# Mutations at the interface between a nanobody and an LprI-like domain

## The target and its site

The target is an alphaproteobacterial protein containing a lysozyme inhibitor LprI-like N-terminal domain, and the sequence shown may be only one domain of it. The binding site is a helical surface where small and aliphatic residues lie among charged ones. The binder is a nanobody (VHH) of 114 residues. All structures and effects on binding described here are computed predictions, not measurements.

Target sequence: MFALILVGSLLASSQVKPSSQAEVRDICSLQNFSQVAFGNCLKAYVGESATRLATAERDAVARIENWDEDVRYRAQARGALATSNAEFLRFRARECGFASALAGGSIGTAREHWQLACVYELNISRAASLDGFVAGLPQRGS

Starting nanobody: QVQLVESGGGLVQVGGSLRLSCVVSGSSFDAFLWGWYRQAPGKRREMVADIGYLGSTHYAGSVKGRFTISRDNAKKTSYLQMNNVKPEDTGVYYCRLDSLGLYWGQGTQVTVSS

This is the structural model for those sequences.
Amino acid sequence: MFALILVGSLLASSQVKPSSQAEVRDICSLQNFSQVAFGNCLKAYVGESATRLATAERDAVARIENWDEDVRYRAQARGALATSNAEFLRFRARECGFASALAGGSIGTAREHWQLACVYELNISRAASLDGFVAGLPQRGS
Amino acid sequence: QVQLVESGGGLVQVGGSLRLSCVVSGSSFDAFLWGWYRQAPGKRREMVADIGYLGSTHYAGSVKGRFTISRDNAKKTSYLQMNNVKPEDTGVYYCRLDSLGLYWGQGTQVTVSS
Repeated sequence: MFALILVGSLLASSQVKPSSQAEVRDICSLQNFSQVAFGNCLKAYVGESATRLATAERDAVARIENWDEDVRYRAQARGALATSNAEFLRFRARECGFASALAGGSIGTAREHWQLACVYELNISRAASLDGFVAGLPQRGS
Repeated sequence: QVQLVESGGGLVQVGGSLRLSCVVSGSSFDAFLWGWYRQAPGKRREMVADIGYLGSTHYAGSVKGRFTISRDNAKKTSYLQMNNVKPEDTGVYYCRLDSLGLYWGQGTQVTVSS
């Protein structure tokens, strides 16, 4: 009975991924007590989120290209996706620059840490949004 | 300010090999994702390969098994090793860097000749 509770708690904890700026900062603060270690934790999460976003972008292209629809409309959707991806990246740069600025005159690395947490959140949210947009597209040969 | 410079493009025979390099210069940075893209005349720029912060790689189906992406953090460089090249690999190759902002290189021409 005690072992089952412990295993359940561990599994639940290991399956939770942060989805917000505050959550990723909180998780990284639990075991990273120096500014360097805290920053490195945030960078690892950002790296994972960049890979997650790139995967969602590729998957969205693949689903649009295999969409059971006329080639003209598939081409229009691919063009719209390319534009949307470019605008997202511009928005991310500006939004997270703003988040960094709100750290104000805090300690020297605080601005970078706020920027990293912001980039993480936006990447995760964008990746999920892309997956959601294309999930229901009828696929040829299915 | 961040600048990306591709090099290593040129003329290569079908079945041959070529190595592209992309060097980033400027302030200190973290390279969260390197990507290589290509654009043939009249076609949309397409992803060829990318490599993540922890070294995970992904490839377009058309190049998988023939191309290898790598990164050297000490040299601030990404490489694209192109083996067994085909005429369809002809195009302008661009490197892309995600480093809390998105940066593109100017491109390097690769031409595969028979």

Numbering is sequential along each chain and follows no antibody scheme. Each step mutates the template, meaning the best design so far, and is compared with it.

In the starting model, the binder's CDR1 meets target K43 through D30 and F32, while Y53 of CDR2 lies along the same helix. Binder M47, D50 and H58 gather around target R58. In CDR3, D98 pairs with target R92, and L100 and L102 make nonpolar contacts.

## CDR2 and the target surface from K43 to R58

Step 1 introduces Y53R in CDR2, where the tyrosine rests against target K43, A44 and G47. The variant is predicted to be far looser than the template. The model cannot place it reliably on the target, so no new contacts can be described. A flat ring plausibly suits the shallow surface left by alanine and glycine, whereas arginine is flexible and brings a positive charge toward K43.

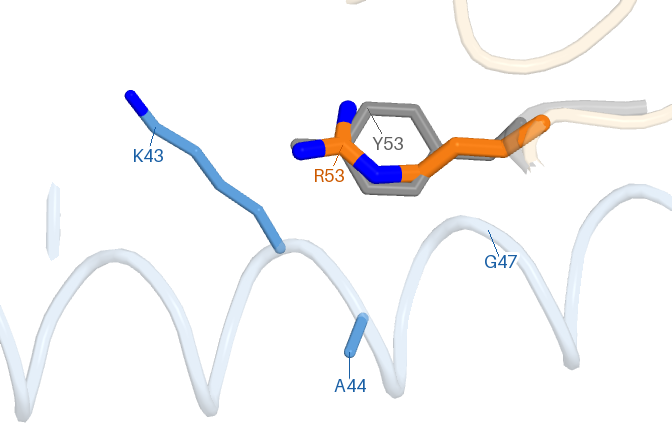
Y53R beside target K43, A44 and G47, with the old side chain in gray, the new one in orange and target residues in blue. In every panel, a dashed line is a polar contact in that particular model; the text counts only contacts that most of the models share.

Step 2 makes G52Q, at a CDR2 glycine that only grazes target T51. Following this mutation, the binder is expected to bind more weakly. The glutamine packs against T51 but forms no hydrogen bond to the target. Its long side chain may fill the space without bringing its amide to a partner.

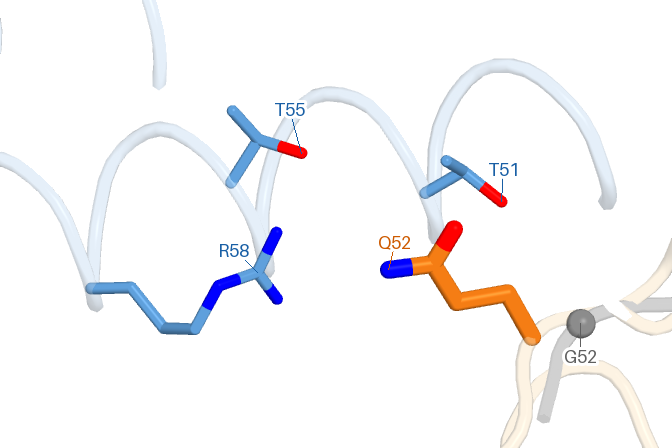
G52Q with target T51, T55 and R58.

Step 3 tests D50G, replacing the CDR2 aspartate that forms a salt bridge with target R58. Against the template, this is predicted to leave a much poorer binder, and no dependable complex emerges. Glycine removes the counter-charge to R58 and may also loosen the binder's backbone, and either change could contribute.

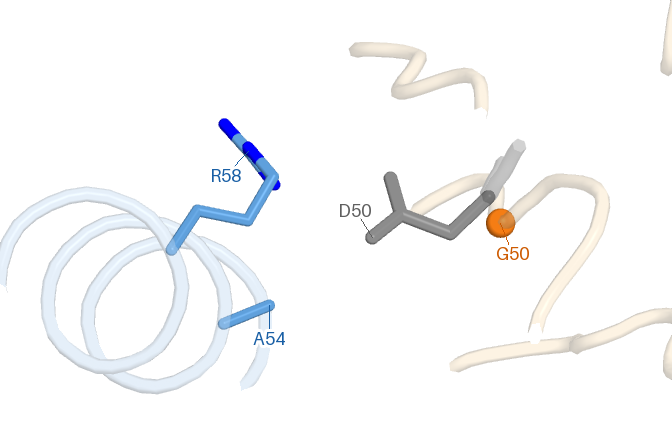
D50G with target A54 and R58.

Step 4 combines F32E/H58Y. Binder F32, in CDR1, packs against target K43, V46, G47 and L116, while binder H58 lies against target R58 and hydrogen-bonds to it. The variant is modelled as far looser than the template, with an uncertain position on the target. Placing a carboxylate on the largely nonpolar patch under F32 is a plausible cause, but its effect cannot be separated from that of H58Y.

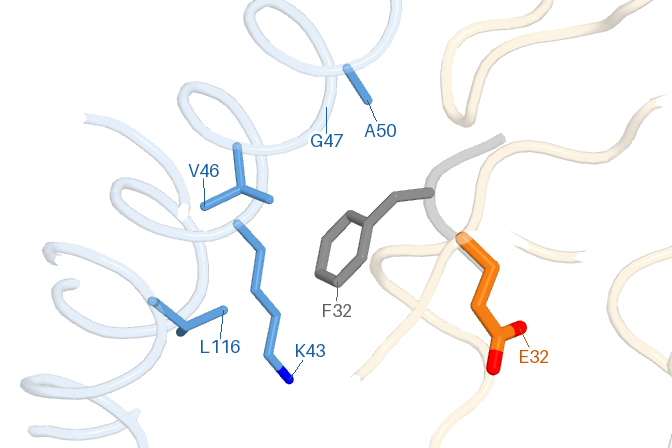
F32E, with the variant laid onto the template's pose, beside target K43, V46, G47, A50 and L116.

Step 5 makes G52N at the glycine that lightly touches target T51. Following this mutation, the binder is predicted to bind more strongly, and the variant becomes the template. The asparagine packs against target G47 and hydrogen-bonds to E48 and T51. It is one methylene shorter than glutamine, which appears to put its amide at the right distance from these partners.

The rest of the interface also shifts. Binder L33 now meets target A50, framework R44 forms a salt bridge with target E65, and Y53 hydrogen-bonds to target N40. Binder D30 is no longer close to the like charge of target E112, while F32 loses its contact with K43 and Y53 its contact with G47. The predicted gain may partly reflect this reseating.

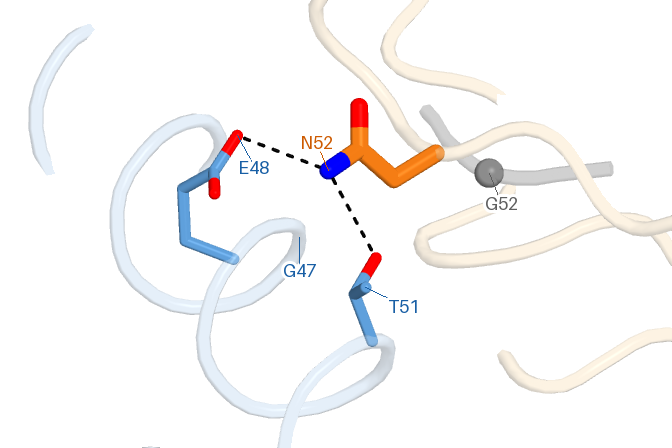
G52N with target G47, E48 and T51.

## CDR1 and CDR2 around target A50

Step 6 introduces L33Y, at the CDR1 leucine that sits against target A50. Relative to the template, it is predicted to give a much poorer binder. No reliable pose is found. The space facing A50 may fit a leucine closely, leaving little room for a longer, rigid ring with a polar tip.

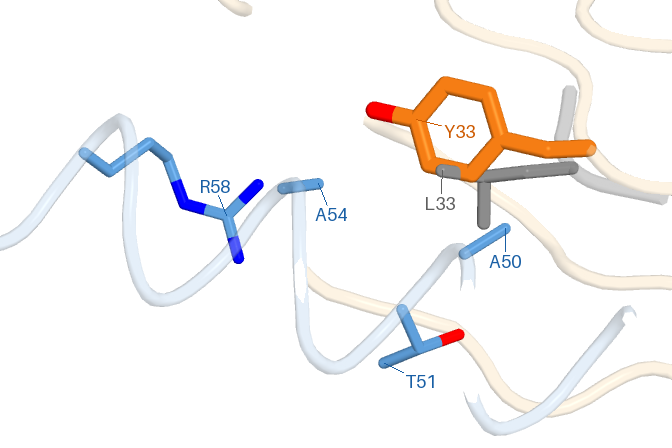
L33Y with target A50, T51, A54 and R58.

Step 7 pairs L33N/Y53R. Binder L33 contacts target A50, and Y53 now packs against target K43 and A44 while hydrogen-bonding to N40. This variant is computed to be far looser than the template, and its placement is unresolved. Y53R alone was already strongly disfavored in the starting design, so the result says little about L33N, although a polar amide is an unlikely match for an alanine methyl group.

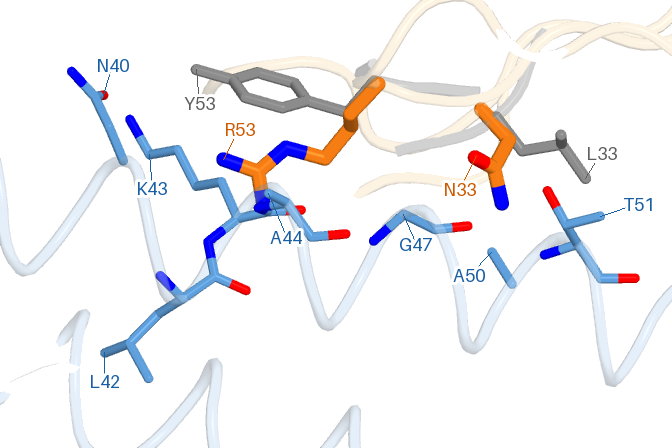
L33N/Y53R, laid onto the template's pose, with target N40, L42, K43, A44, G47, A50 and T51.

Step 8 makes L33M/N52S, changing both the leucine on target A50 and the asparagine that touches G47 and bonds to E48 and T51. Following these mutations, the binder is expected to bind much more weakly. The model again settles on no trustworthy complex. Serine may be too short to reach both polar partners, and methionine may fit less snugly than branched leucine, but neither is tested alone.

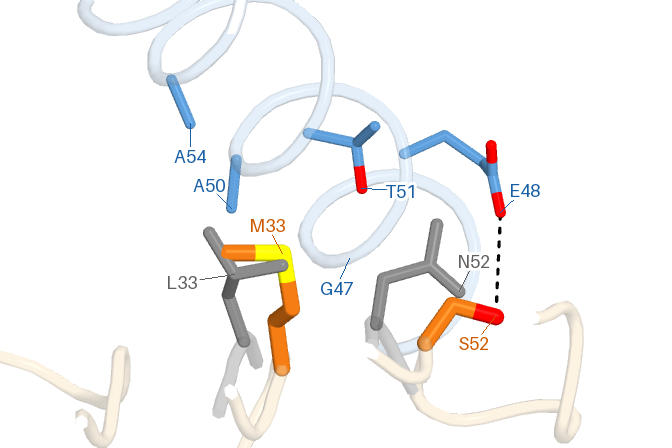
L33M/N52S with target G47, E48, A50, T51 and A54.

## Loop contacts with target K43, E48 and R58

Step 9 combines D30E/H58W. Binder D30 forms a salt bridge with target K43, whereas H58 by now only brushes target T51 and R58. Against the template, the pair is predicted to leave a poorer binder. E30 still lies against K43 but loses the salt bridge, W58 packs on target R58, and binder L54 gains a contact with target E48. The added packing may not repay the lost ion pair, though the cost could come from either mutation.

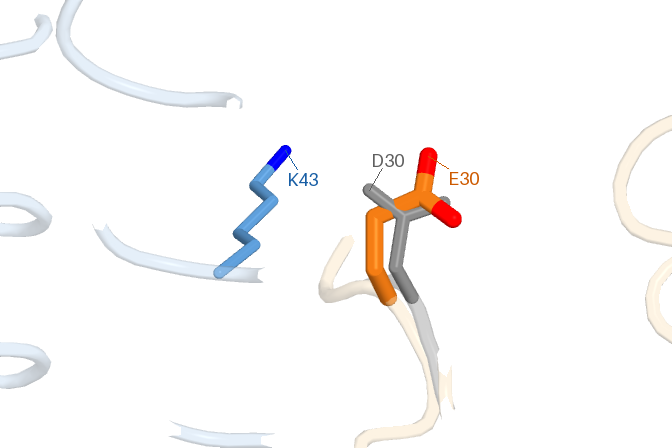
D30E beside target K43.

Step 10 tests N52L, at the asparagine that packs on target G47 and hydrogen-bonds to E48 and T51. The variant is predicted to be far looser than the template and cannot be positioned with confidence. Leucine resembles asparagine in size and branching but has no side-chain hydrogen-bonding groups. The comparison suggests that this position needs polarity as well as a suitable shape.

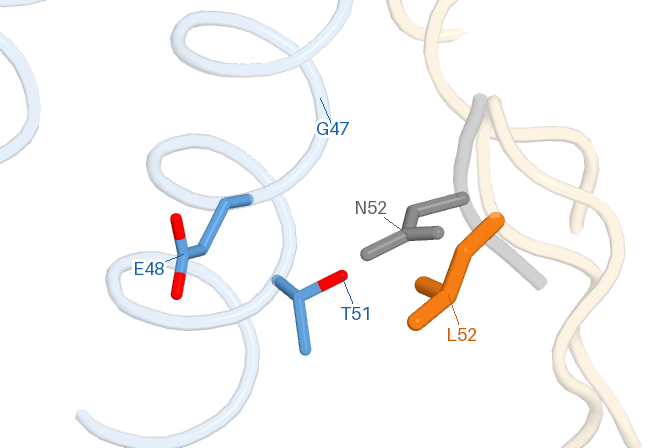
N52L with target G47, E48 and T51.

Step 11 introduces S56V in CDR2, where the serine makes only a glancing contact with target E48. Following this mutation, the binder is modelled as binding more weakly. The valine has no stable contact with the target, and binder N52 loses its hydrogen bond to E48. Binder F32 regains target K43, but D30 again approaches the like charge of E112. A branched, nonpolar residue here may disturb the loop that positions N52.

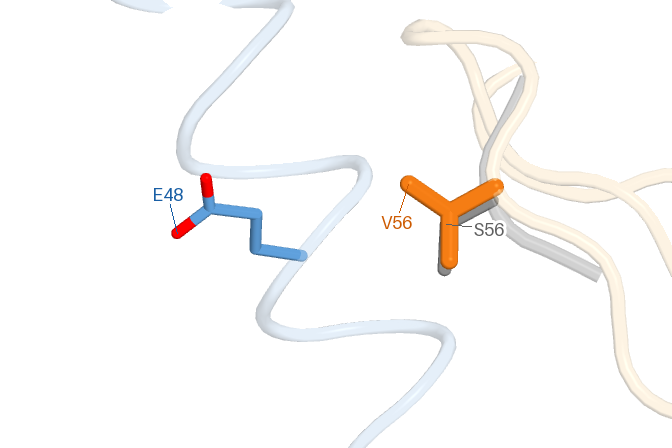
S56V beside target E48.

Step 12 makes S28T/F29Y, at two CDR1 residues that have no consistent contact with the target. Compared with the template, the pair is predicted to give a better binder, and both mutations are carried forward. T28 remains out of contact, while Y29 packs against target K43, E112 and L116 and hydrogen-bonds to E112. The tyrosine hydroxyl may hold the ring against a surface that phenylalanine did not engage. An indirect contribution from T28 remains possible, since the two are tested only together.

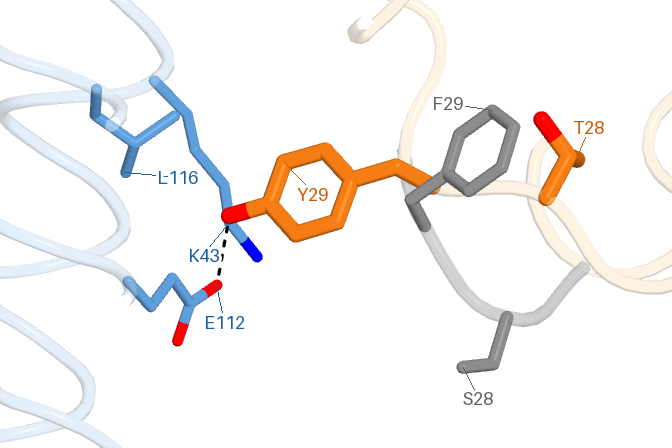
S28T/F29Y with target K43, E112 and L116.

Step 13 tests H58F, at a histidine that has no lasting target contact in the current template. The variant is expected to be looser than the template. The phenylalanine does pack against target R58, so the contacts do not explain the loss. Tyrosine and tryptophan at this position also appeared in disfavored variants, but only alongside other mutations.

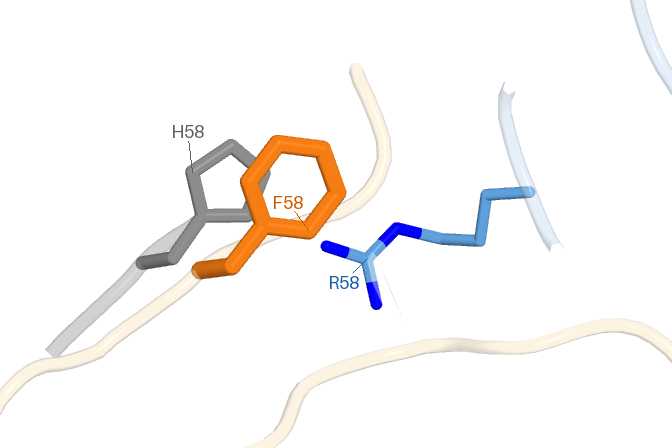
Binder mutation H58F beside target R58.

## CDR3 near target Q115, and CDR2 near target R58

Step 14 introduces L100Y in CDR3, where the leucine rests on target Q115. Following this mutation, the binder is predicted to bind about as strongly as before, and the template keeps leucine. The tyrosine retains the contact with Q115, reaches target L116 and hydrogen-bonds to E112. Binder Y29 already engages both of these added partners, which may limit the value of a second ring there.

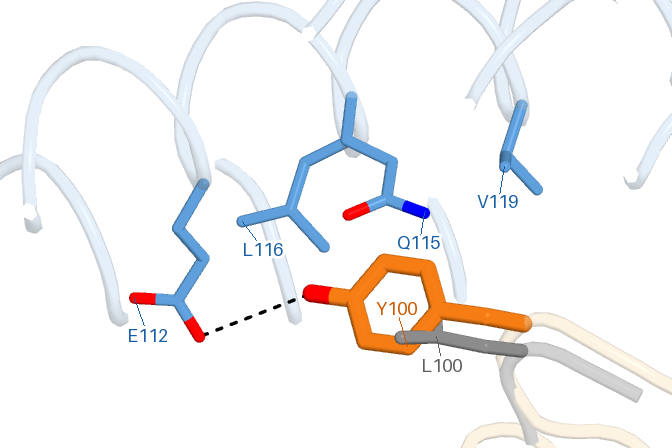
L100Y with target E112, Q115, L116 and V119.

Step 15 makes L100N, replacing the same leucine on target Q115. Against the template, it is predicted to leave a poorer binder. The asparagine makes only marginal contact with Q115. Taken with the tyrosine result, this suggests that position 100 needs a sizeable nonpolar surface, which either an aliphatic or an aromatic side chain can supply.

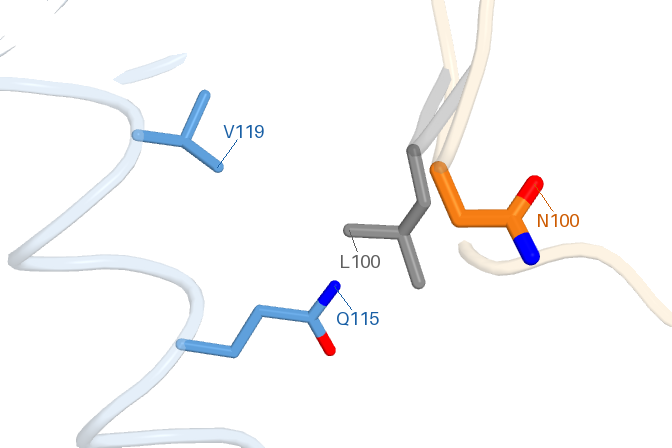
L100N with target Q115 and V119.

Step 16 tests D50E, at the CDR2 aspartate paired with target R58. The variant is predicted to be tighter than the template and replaces it. E50 keeps the salt bridge with R58 and adds no new partner, so the contacts alone do not account for the gain. The extra methylene may let the carboxylate meet the arginine with less strain.

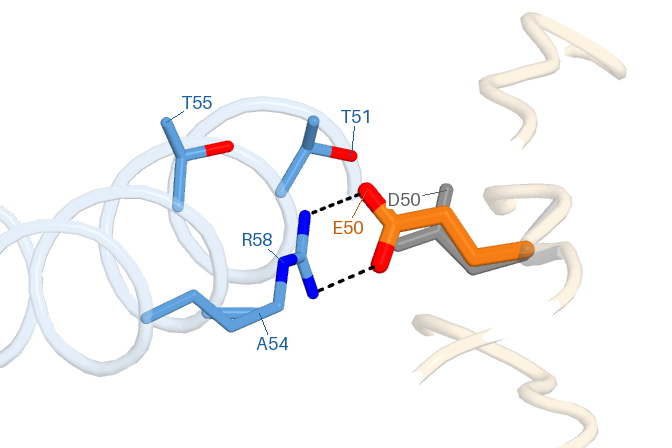
D50E with target T51, A54, T55 and R58.

## The complex and what the target wants

The best design overall carries S28T/F29Y/D50E/G52N. It is predicted to bind far better than the starting nanobody, and its interface is modelled with confidence.

Final nanobody: QVQLVESGGGLVQVGGSLRLSCVVSGSTYDAFLWGWYRQAPGKRREMVAEINYLGSTHYAGSVKGRFTISRDNAKKTSYLQMNNVKPEDTGVYYCRLDSLGLYWGQGTQVTVSS

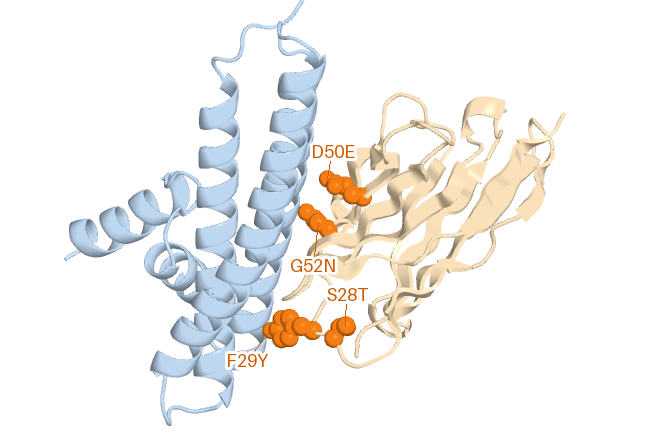
The whole final complex, with the target in pale blue, the binder in pale orange and the side chains that differ from the start as orange spheres.

The predictions favor a binder that matches the target's exposed charges and covers the flat helical surface between them. The clearest preferences are in CDR2. Position 50 needs an acid facing target R58, with glutamate preferred to aspartate. Position 52 favors the short amide of asparagine, which reaches target E48 and T51. Position 53 favors tyrosine over arginine against target K43 and A44.

In CDR1, the favored arrangement has Y29 bonded to target E112, D30 paired with K43, and F32 covering V46 and L116, although the evidence for each comes from double mutants. Leucine at position 33 suits target A50, and position 100 in CDR3 accepts leucine or tyrosine against Q115. The final model also pairs binder R44, R96 and D98 with target E65, E57 and R92, respectively, but these positions are untested, and R44 also lies near the like charge of target R78.

The predictions argue against removing the acid at binder position 50, lengthening the amide at 52 or making it nonpolar, and placing arginine at 53. They also disfavor tyrosine at 33, valine at 56, phenylalanine at 58 and asparagine at 100. Extra packing alone is a poor guide on this surface, where the favored additions bring a hydrogen-bonding or charged group within reach of a specific target partner.